Editing a nanobody against an HTH crp-type domain protein

The target is an HTH crp-type domain-containing protein from Streptomycetaceae.

Target sequence: MMLYSSTALWSILPDLDLPPATMRVLARLQSVQQPGGLIVESQVDMAGALGLSQVTVSRSMRTLRERNLVIGPRGAKRLHPLIAGYASSEDYERAAIEAVRRDDIPDITVPLYVQPPPRVGHAPPLSAVS

Starting nanobody, numbered sequentially along the chain: QVQLAETGGGLVQPGGARTLSCAASESISDFLGVGWYRQAPGKPRELVAEITRSFRTEYGDSLKGRFTISRDNAANTVNLQMNNLAPEDTALYYCNALLPRGFRLRRYWGQGTQVTVSS

Structure prediction before any mutation:
């Protein structure tokens, strides 16, 4: 099955400033994801496929989770919806809606030295009413 | 950034009808989803209706059949037709939009418009 992927990853990648091994792990996740960004490949198999140590893969995965590029509970990890692949644009729309329906999806984070200034005067959802 | 403005609220008699409209400061054709949520006093916010960029619709579990959502990309509005209104429909109705922005995938919310169904 062919997956549709947005160009969002490429537009933010320069600002992520990822270590080279972490970039390779991210690329592997992109290539082997199931629809919706679902990650089912084990770190052992990923390490073998990339020629990396399991420690390196584990550290790379930790970095990806810290940046919210990989989100979700341990048993159901997935790529952030902004960078995940989908079977169709309709599936992307549905998945994005479902992902934020219970709670907002966390922002992808960048190193502090490249972060934009905090927003001021922006009204957050509903909390601005209280 | 994204500004959403609801209109059409007010007082309505039981059994009545009302159309809510939501205007956006940006093109709604780019929103992944846009729609309506509502919150009655003392209750959690709940989905009323949502329409995707692909024009697929979803309604809250207890609301199907009475409410209809539509979007008009040319007018840049999202409309909610509410029929056969009952006191339990009394709530603050919020327009919302889902779109990606830079590092974020978030819902943006309007200020809400009150619909009150008199008892």

Nothing here is measured: every structure and outcome is a computed prediction.

The first mutant combines Leu32Met and Thr52Leu, and its predicted binding outlook is strongly negative. In the starting binder, Leu32 in CDR1 rests against target Tyr92 and Glu93, while Thr52 in CDR2 hydrogen-bonds to that glutamate. Leucine has no hydroxyl to keep the bond, which may matter, but the mutant cannot be placed reliably and neither edit can be blamed alone. The starting nanobody remains the working design.

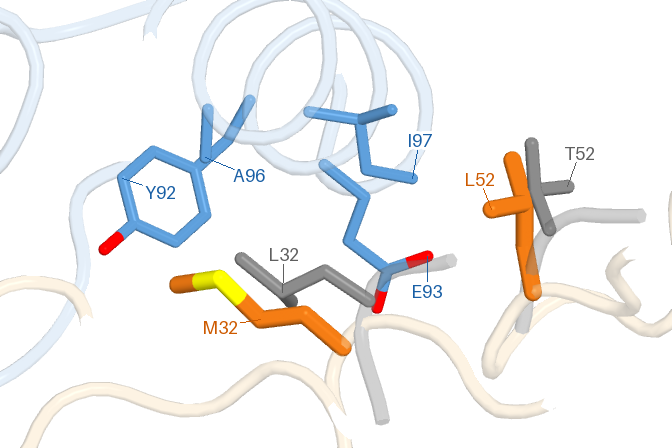
Leu32Met and Thr52Leu near target Tyr92, Glu93 and Ile97, with old side chains gray, new ones orange and target residues blue. Each close-up shows one of several predicted models, with close polar atoms joined by dashes; only those that persist from model to model count as bonds in the text.

Against the working design, Gly102Asn likely ties on predicted binding. The CDR3 glycine only grazes target Ile12 and Leu82, and asparagine finds no lasting partner. The pose shifts and binder Phe103 loses its backbone hydrogen bond to target Ile108, apparently at little net cost. The edit is not kept.

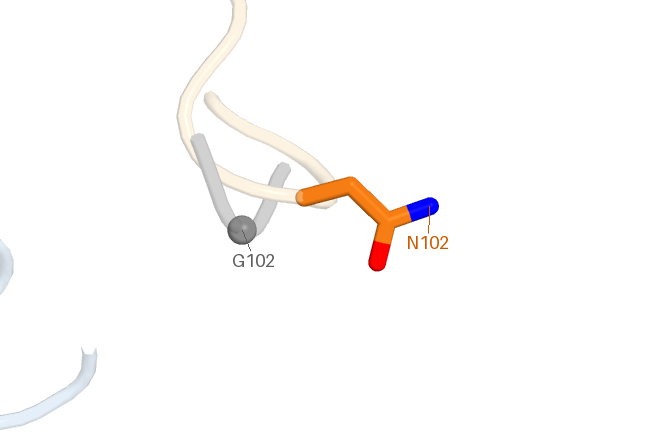
Gly102Asn, with no target residue near enough to draw.

With Phe103Ile and Arg107Ser, the binder is predicted to hold more loosely than the working design. Isoleucine still touches target Ile12, Ile108 and Val110, but the backbone bond goes. Serine hardly reaches target Val100, where the long arginine lay. Either change could be responsible, and both are dropped.

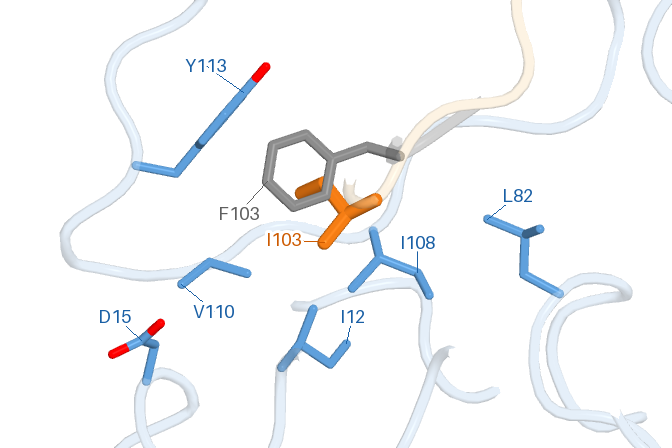
Phe103Ile among target Ile12, Ile108, Val110 and Tyr113.

In terms of modelled binding, Arg106Lys with Tyr108Gly is neither a gain nor a loss. The pose shifts, and lysine fails to keep the arginine's salt bridge to target Asp107, suggesting that this bridge is dispensable here. Binder position 108 has no stable contact before or after. The working design stands.

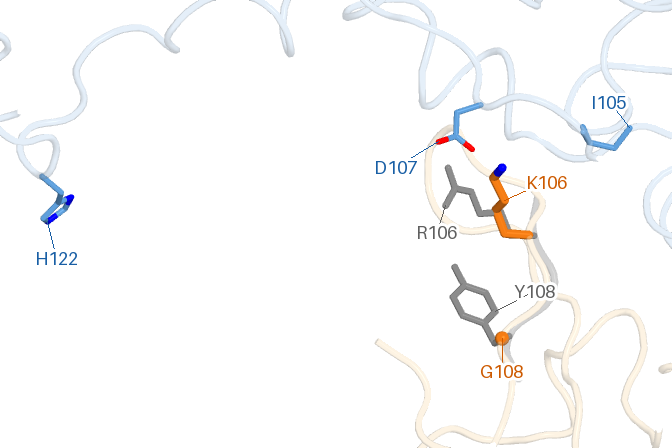
Arg106Lys and Tyr108Gly with target Ile105, Asp107 and His122.

For Leu32Ile with Phe103Val, the computed binding outlook is neutral. Binder Ile32 adds a contact with target Ala96, while the small valine keeps target Ile12 and Ile108 but gives up Asp15 and Val110. The effects may cancel, or both may be minor. Neither edit is adopted.

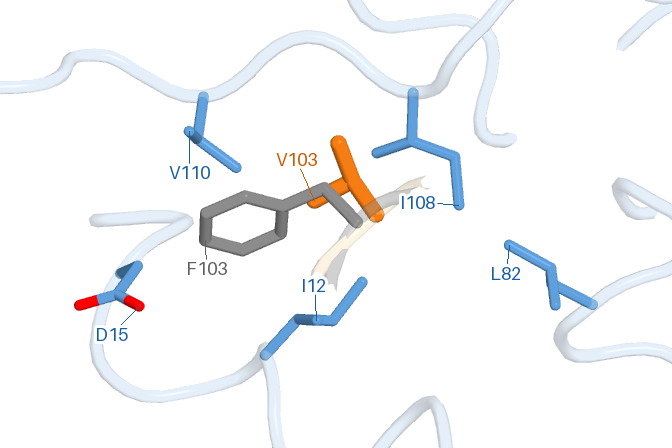
Phe103Val near target Ile12, Asp15, Ile108 and Val110.

Against the working design, Pro100Val with Gly102Asn likely wins on predicted binding. Valine touches target Leu82 as proline did, and asparagine again has no steady partner. Binder Phe103 leaves target Asp15 and Ile108 and picks up Ser11. These contacts do not explain the gain. Since Gly102Asn alone tied, the valine probably matters, perhaps because removing proline's ring lets the loop settle differently. Both edits join the working design.

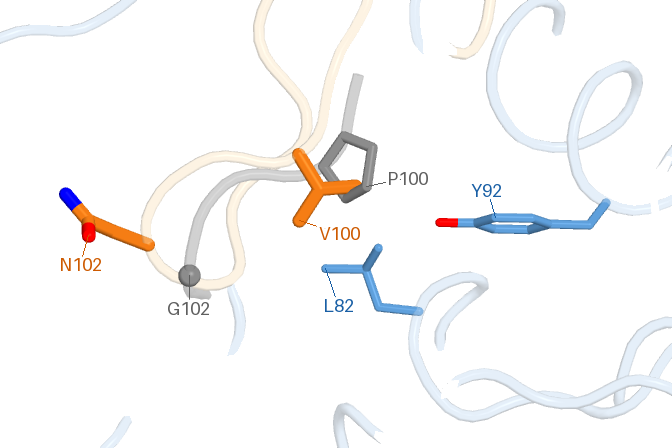
Pro100Val and Gly102Asn with target Leu82 and Tyr92.

With Glu50Gln and Arg104Leu, the binder is expected to be far looser. Binder Glu50 normally forms a salt bridge with target Arg101, and binder Arg104 forms one with target Asp107. Removing both charges plausibly costs important attraction, though the mutant yields no trustworthy pose and the edits cannot be separated. Both are discarded.

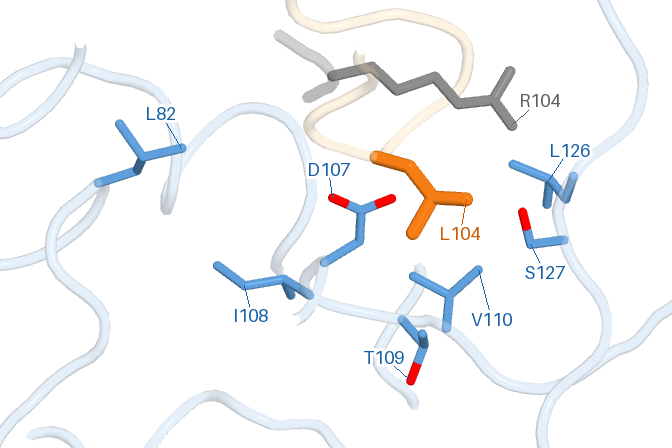
Arg104Leu with target Asp107, Ile108 and Thr109.

In terms of predicted binding, Thr52Ser is neither a step forward nor a step back. Serine keeps the hydrogen bond to target Glu93 while losing threonine's packing there, and binder Tyr37 gains a hydrogen bond to target Arg101. The hydroxyl seems to matter more than the methyl group. The working design is unchanged.

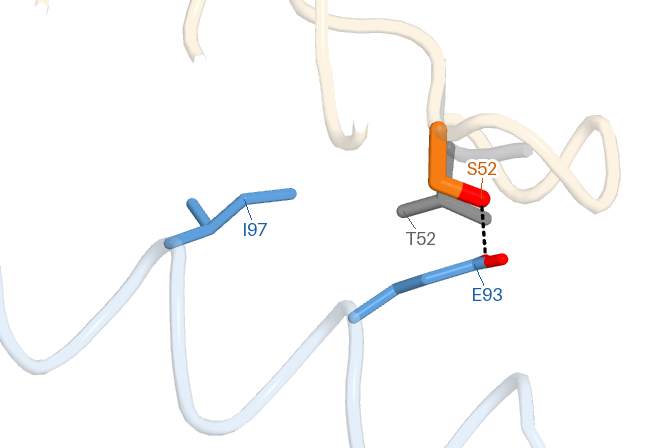
Thr52Ser beside target Glu93 and Ile97.

Phe103Leu with Arg107Ser has a negative modelled binding outlook. Leucine holds on to target Ala8 and Ile12 but loses Ser11, and serine again falls short of packing against target Val100. Arg107Ser has now appeared in two losing mutants, which casts suspicion on it, although binder Phe103 changed both times too. The pair is set aside.

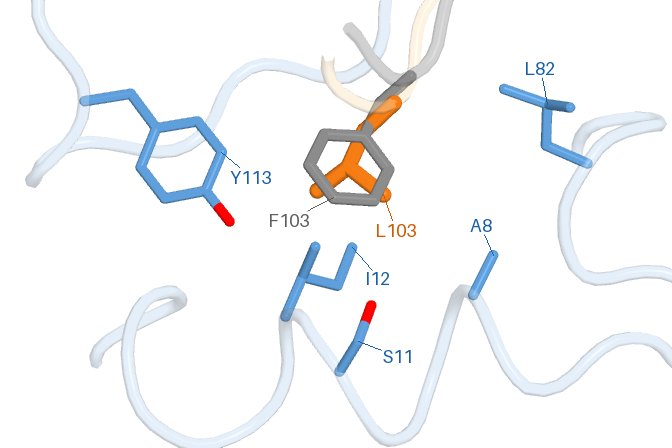
Phe103Leu near target Ala8, Ser11 and Ile12.

Against the working design, Leu32Asn with Thr52Asn likely loses on computed binding. Binder position 32 no longer leans on target Tyr92, and in the shifted pose both position 52 and binder Ser54 lose their hydrogen bonds to target Glu93. Disrupting this cluster may outweigh the new contacts made by binder Leu105. Neither edit stays.

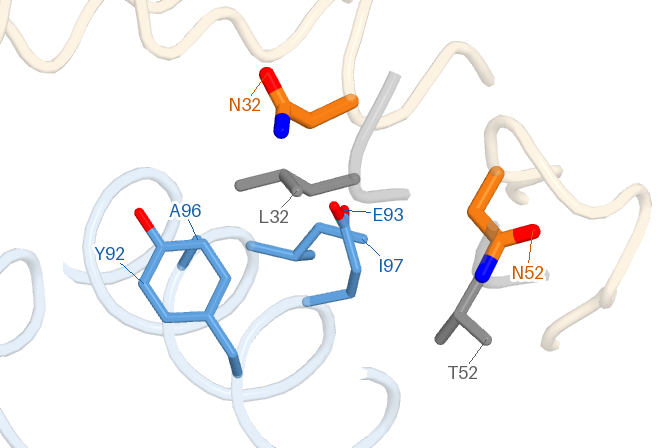
Leu32Asn and Thr52Asn with target Tyr92, Glu93 and Ile97.

With Arg53Lys and Arg107His, the predicted grip is looser than the working design's. Lysine retains the positive charge but loses the salt bridge to target Glu93, while histidine still touches target Val100. The cost could come from the lost bridge or from replacing binder Arg107, and both arginines remain.

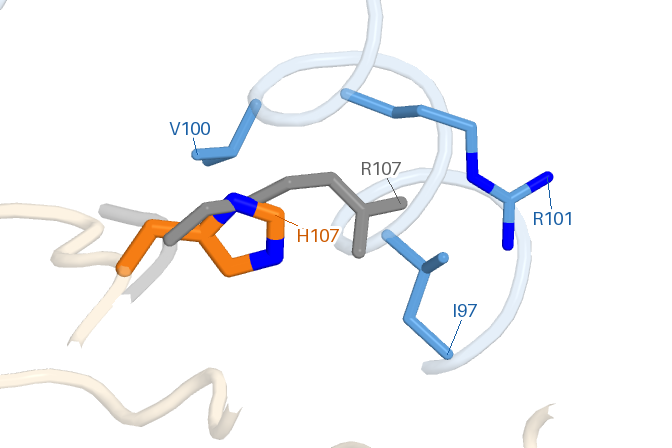
Arg107His near target Ile97, Val100 and Arg101.

In terms of expected binding, Thr52Ser with Arg56Ser is level with the working design. Binder Ser52 preserves the bond to target Glu93, and binder Ser56 replaces a salt bridge to target Glu90 with a hydrogen bond. It also removes a positive charge near target Arg94, which may compensate. The pair is not carried forward.

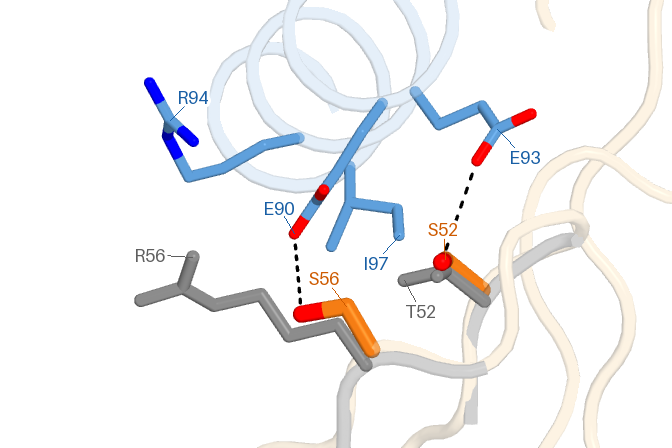
Arg56Ser and Thr52Ser with target Glu90, Glu93 and Arg94.

For Leu105Phe, the predicted binding outlook is positive. Leucine contacts target Leu82, Ala96 and Val100. In a shifted pose, phenylalanine keeps these and also reaches target His80, Pro81, Tyr92 and Ile105. The broad ring appears to fill this largely nonpolar patch between helix and loops more completely. The edit enters the working design.

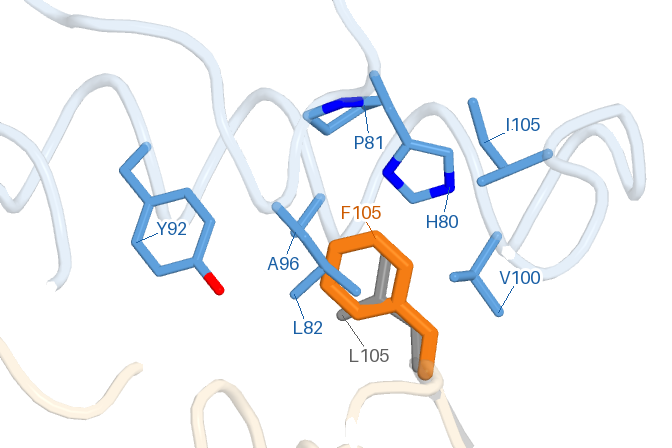
Leu105Phe among target His80, Pro81, Leu82, Tyr92, Ala96, Val100 and Ile105.

Against the working design, Thr52Ser with Leu98Lys likely wins on modelled binding. Serine maintains the bond to target Glu93. Where leucine touched target Ile97 and Val100, lysine lies against Val100 and Arg101, despite sharing the arginine's charge. Elsewhere, binder Leu32, Phe105 and Arg107 gain contacts with target Ala96, Ala99 and Asp103, respectively, while some other packing is lost. Thr52Ser was neutral in an earlier background, so lysine may drive this rearrangement, but it is not tested alone. Both edits are kept.

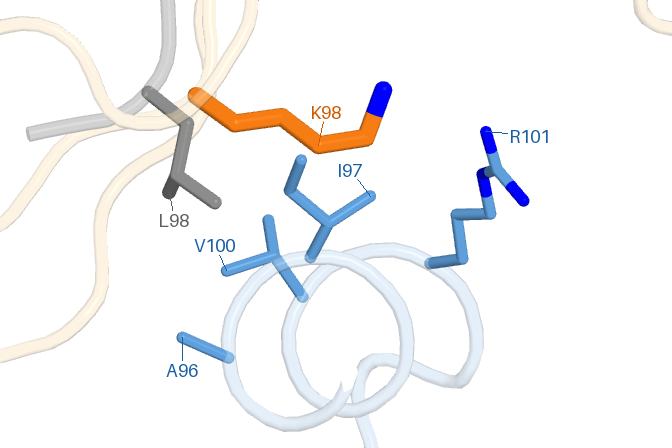
Leu98Lys beside target Ile97, Val100 and Arg101.

With Glu58Gln and Arg107Tyr, the binder is computed to be looser. Binder Glu58's salt bridge to target Arg101 and binder Arg107's to target Asp103 both give way to hydrogen bonds, and the arginine's bond to the backbone of target Val100 disappears. Neutral partners probably offer these charged residues less, though the blame cannot be divided. The working design stays as it is.

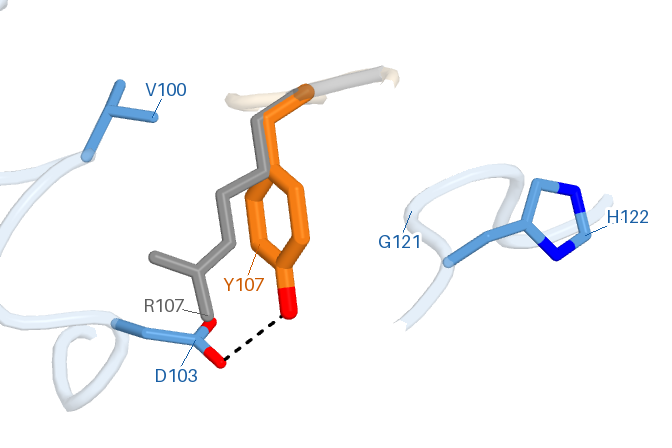
Arg107Tyr near target Val100 and Asp103, with the old binder laid onto the new pose.

In terms of predicted binding, Leu32Met with Arg53Tyr is a step backward. Methionine keeps target Ala96 but loses Tyr92, while tyrosine settles against target Glu93, which the arginine only brushed. The lost packing, or the loss of a positive charge near that glutamate, could account for the result. Neither edit is retained.

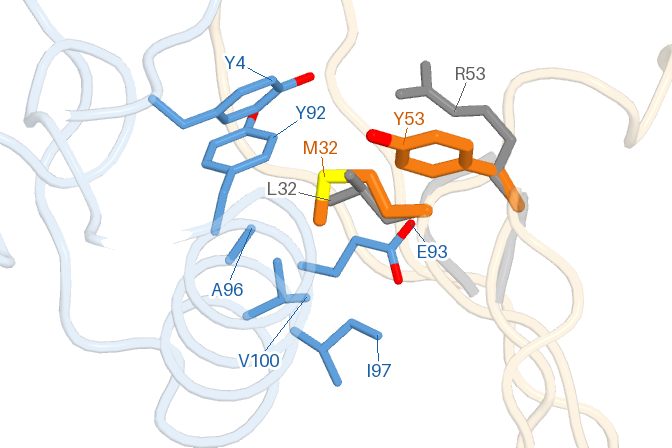
Leu32Met and Arg53Tyr near target Tyr92, Glu93 and Ala96, with the old binder laid onto the new pose.

The best design overall carries Thr52Ser, Leu98Lys, Pro100Val, Gly102Asn and Leu105Phe. It is predicted to bind far better than the starting nanobody, with a confidently modelled interface.

Final sequence: QVQLAETGGGLVQPGGARTLSCAASESISDFLGVGWYRQAPGKPRELVAEISRSFRTEYGDSLKGRFTISRDNAANTVNLQMNNLAPEDTALYYCNAKLVRNFRFRRYWGQGTQVTVSS

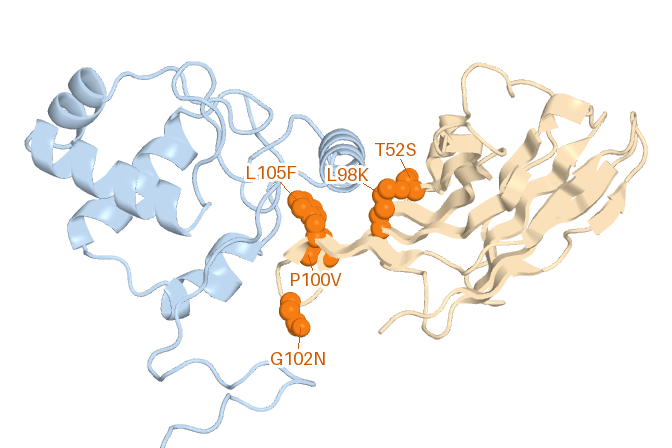
The final complex, with the target pale blue, the binder pale orange and side chains that differ from the start as orange spheres.

For this target, the predictions favor nonpolar packing from CDR3, surrounded by matching charges and hydrogen bonds. The clearest preference is phenylalanine at binder position 105, covering the patch around target Leu82, Ala96 and Val100. Valine at binder position 100 and lysine at 98 are also favored, though each arrived with a second edit. Hydrophobic side chains at binder positions 32 and 103 cover target Tyr92 and Ile12, respectively, with some apparent latitude in shape.

Around that packing, the predictions favor small hydroxyl side chains at binder positions 52 and 54 for target Glu93, and glutamates at 50 and 58 for target Arg101. Binder arginines at 104 and 107 meet target Asp107 and Asp103, while those at 56 and 106 look more replaceable. The cautions all rest on paired edits: avoid removing the hydroxyl at binder position 52, putting methionine or asparagine at 32, replacing the arginine at 53 or 107, or neutralizing 50 and 104 together.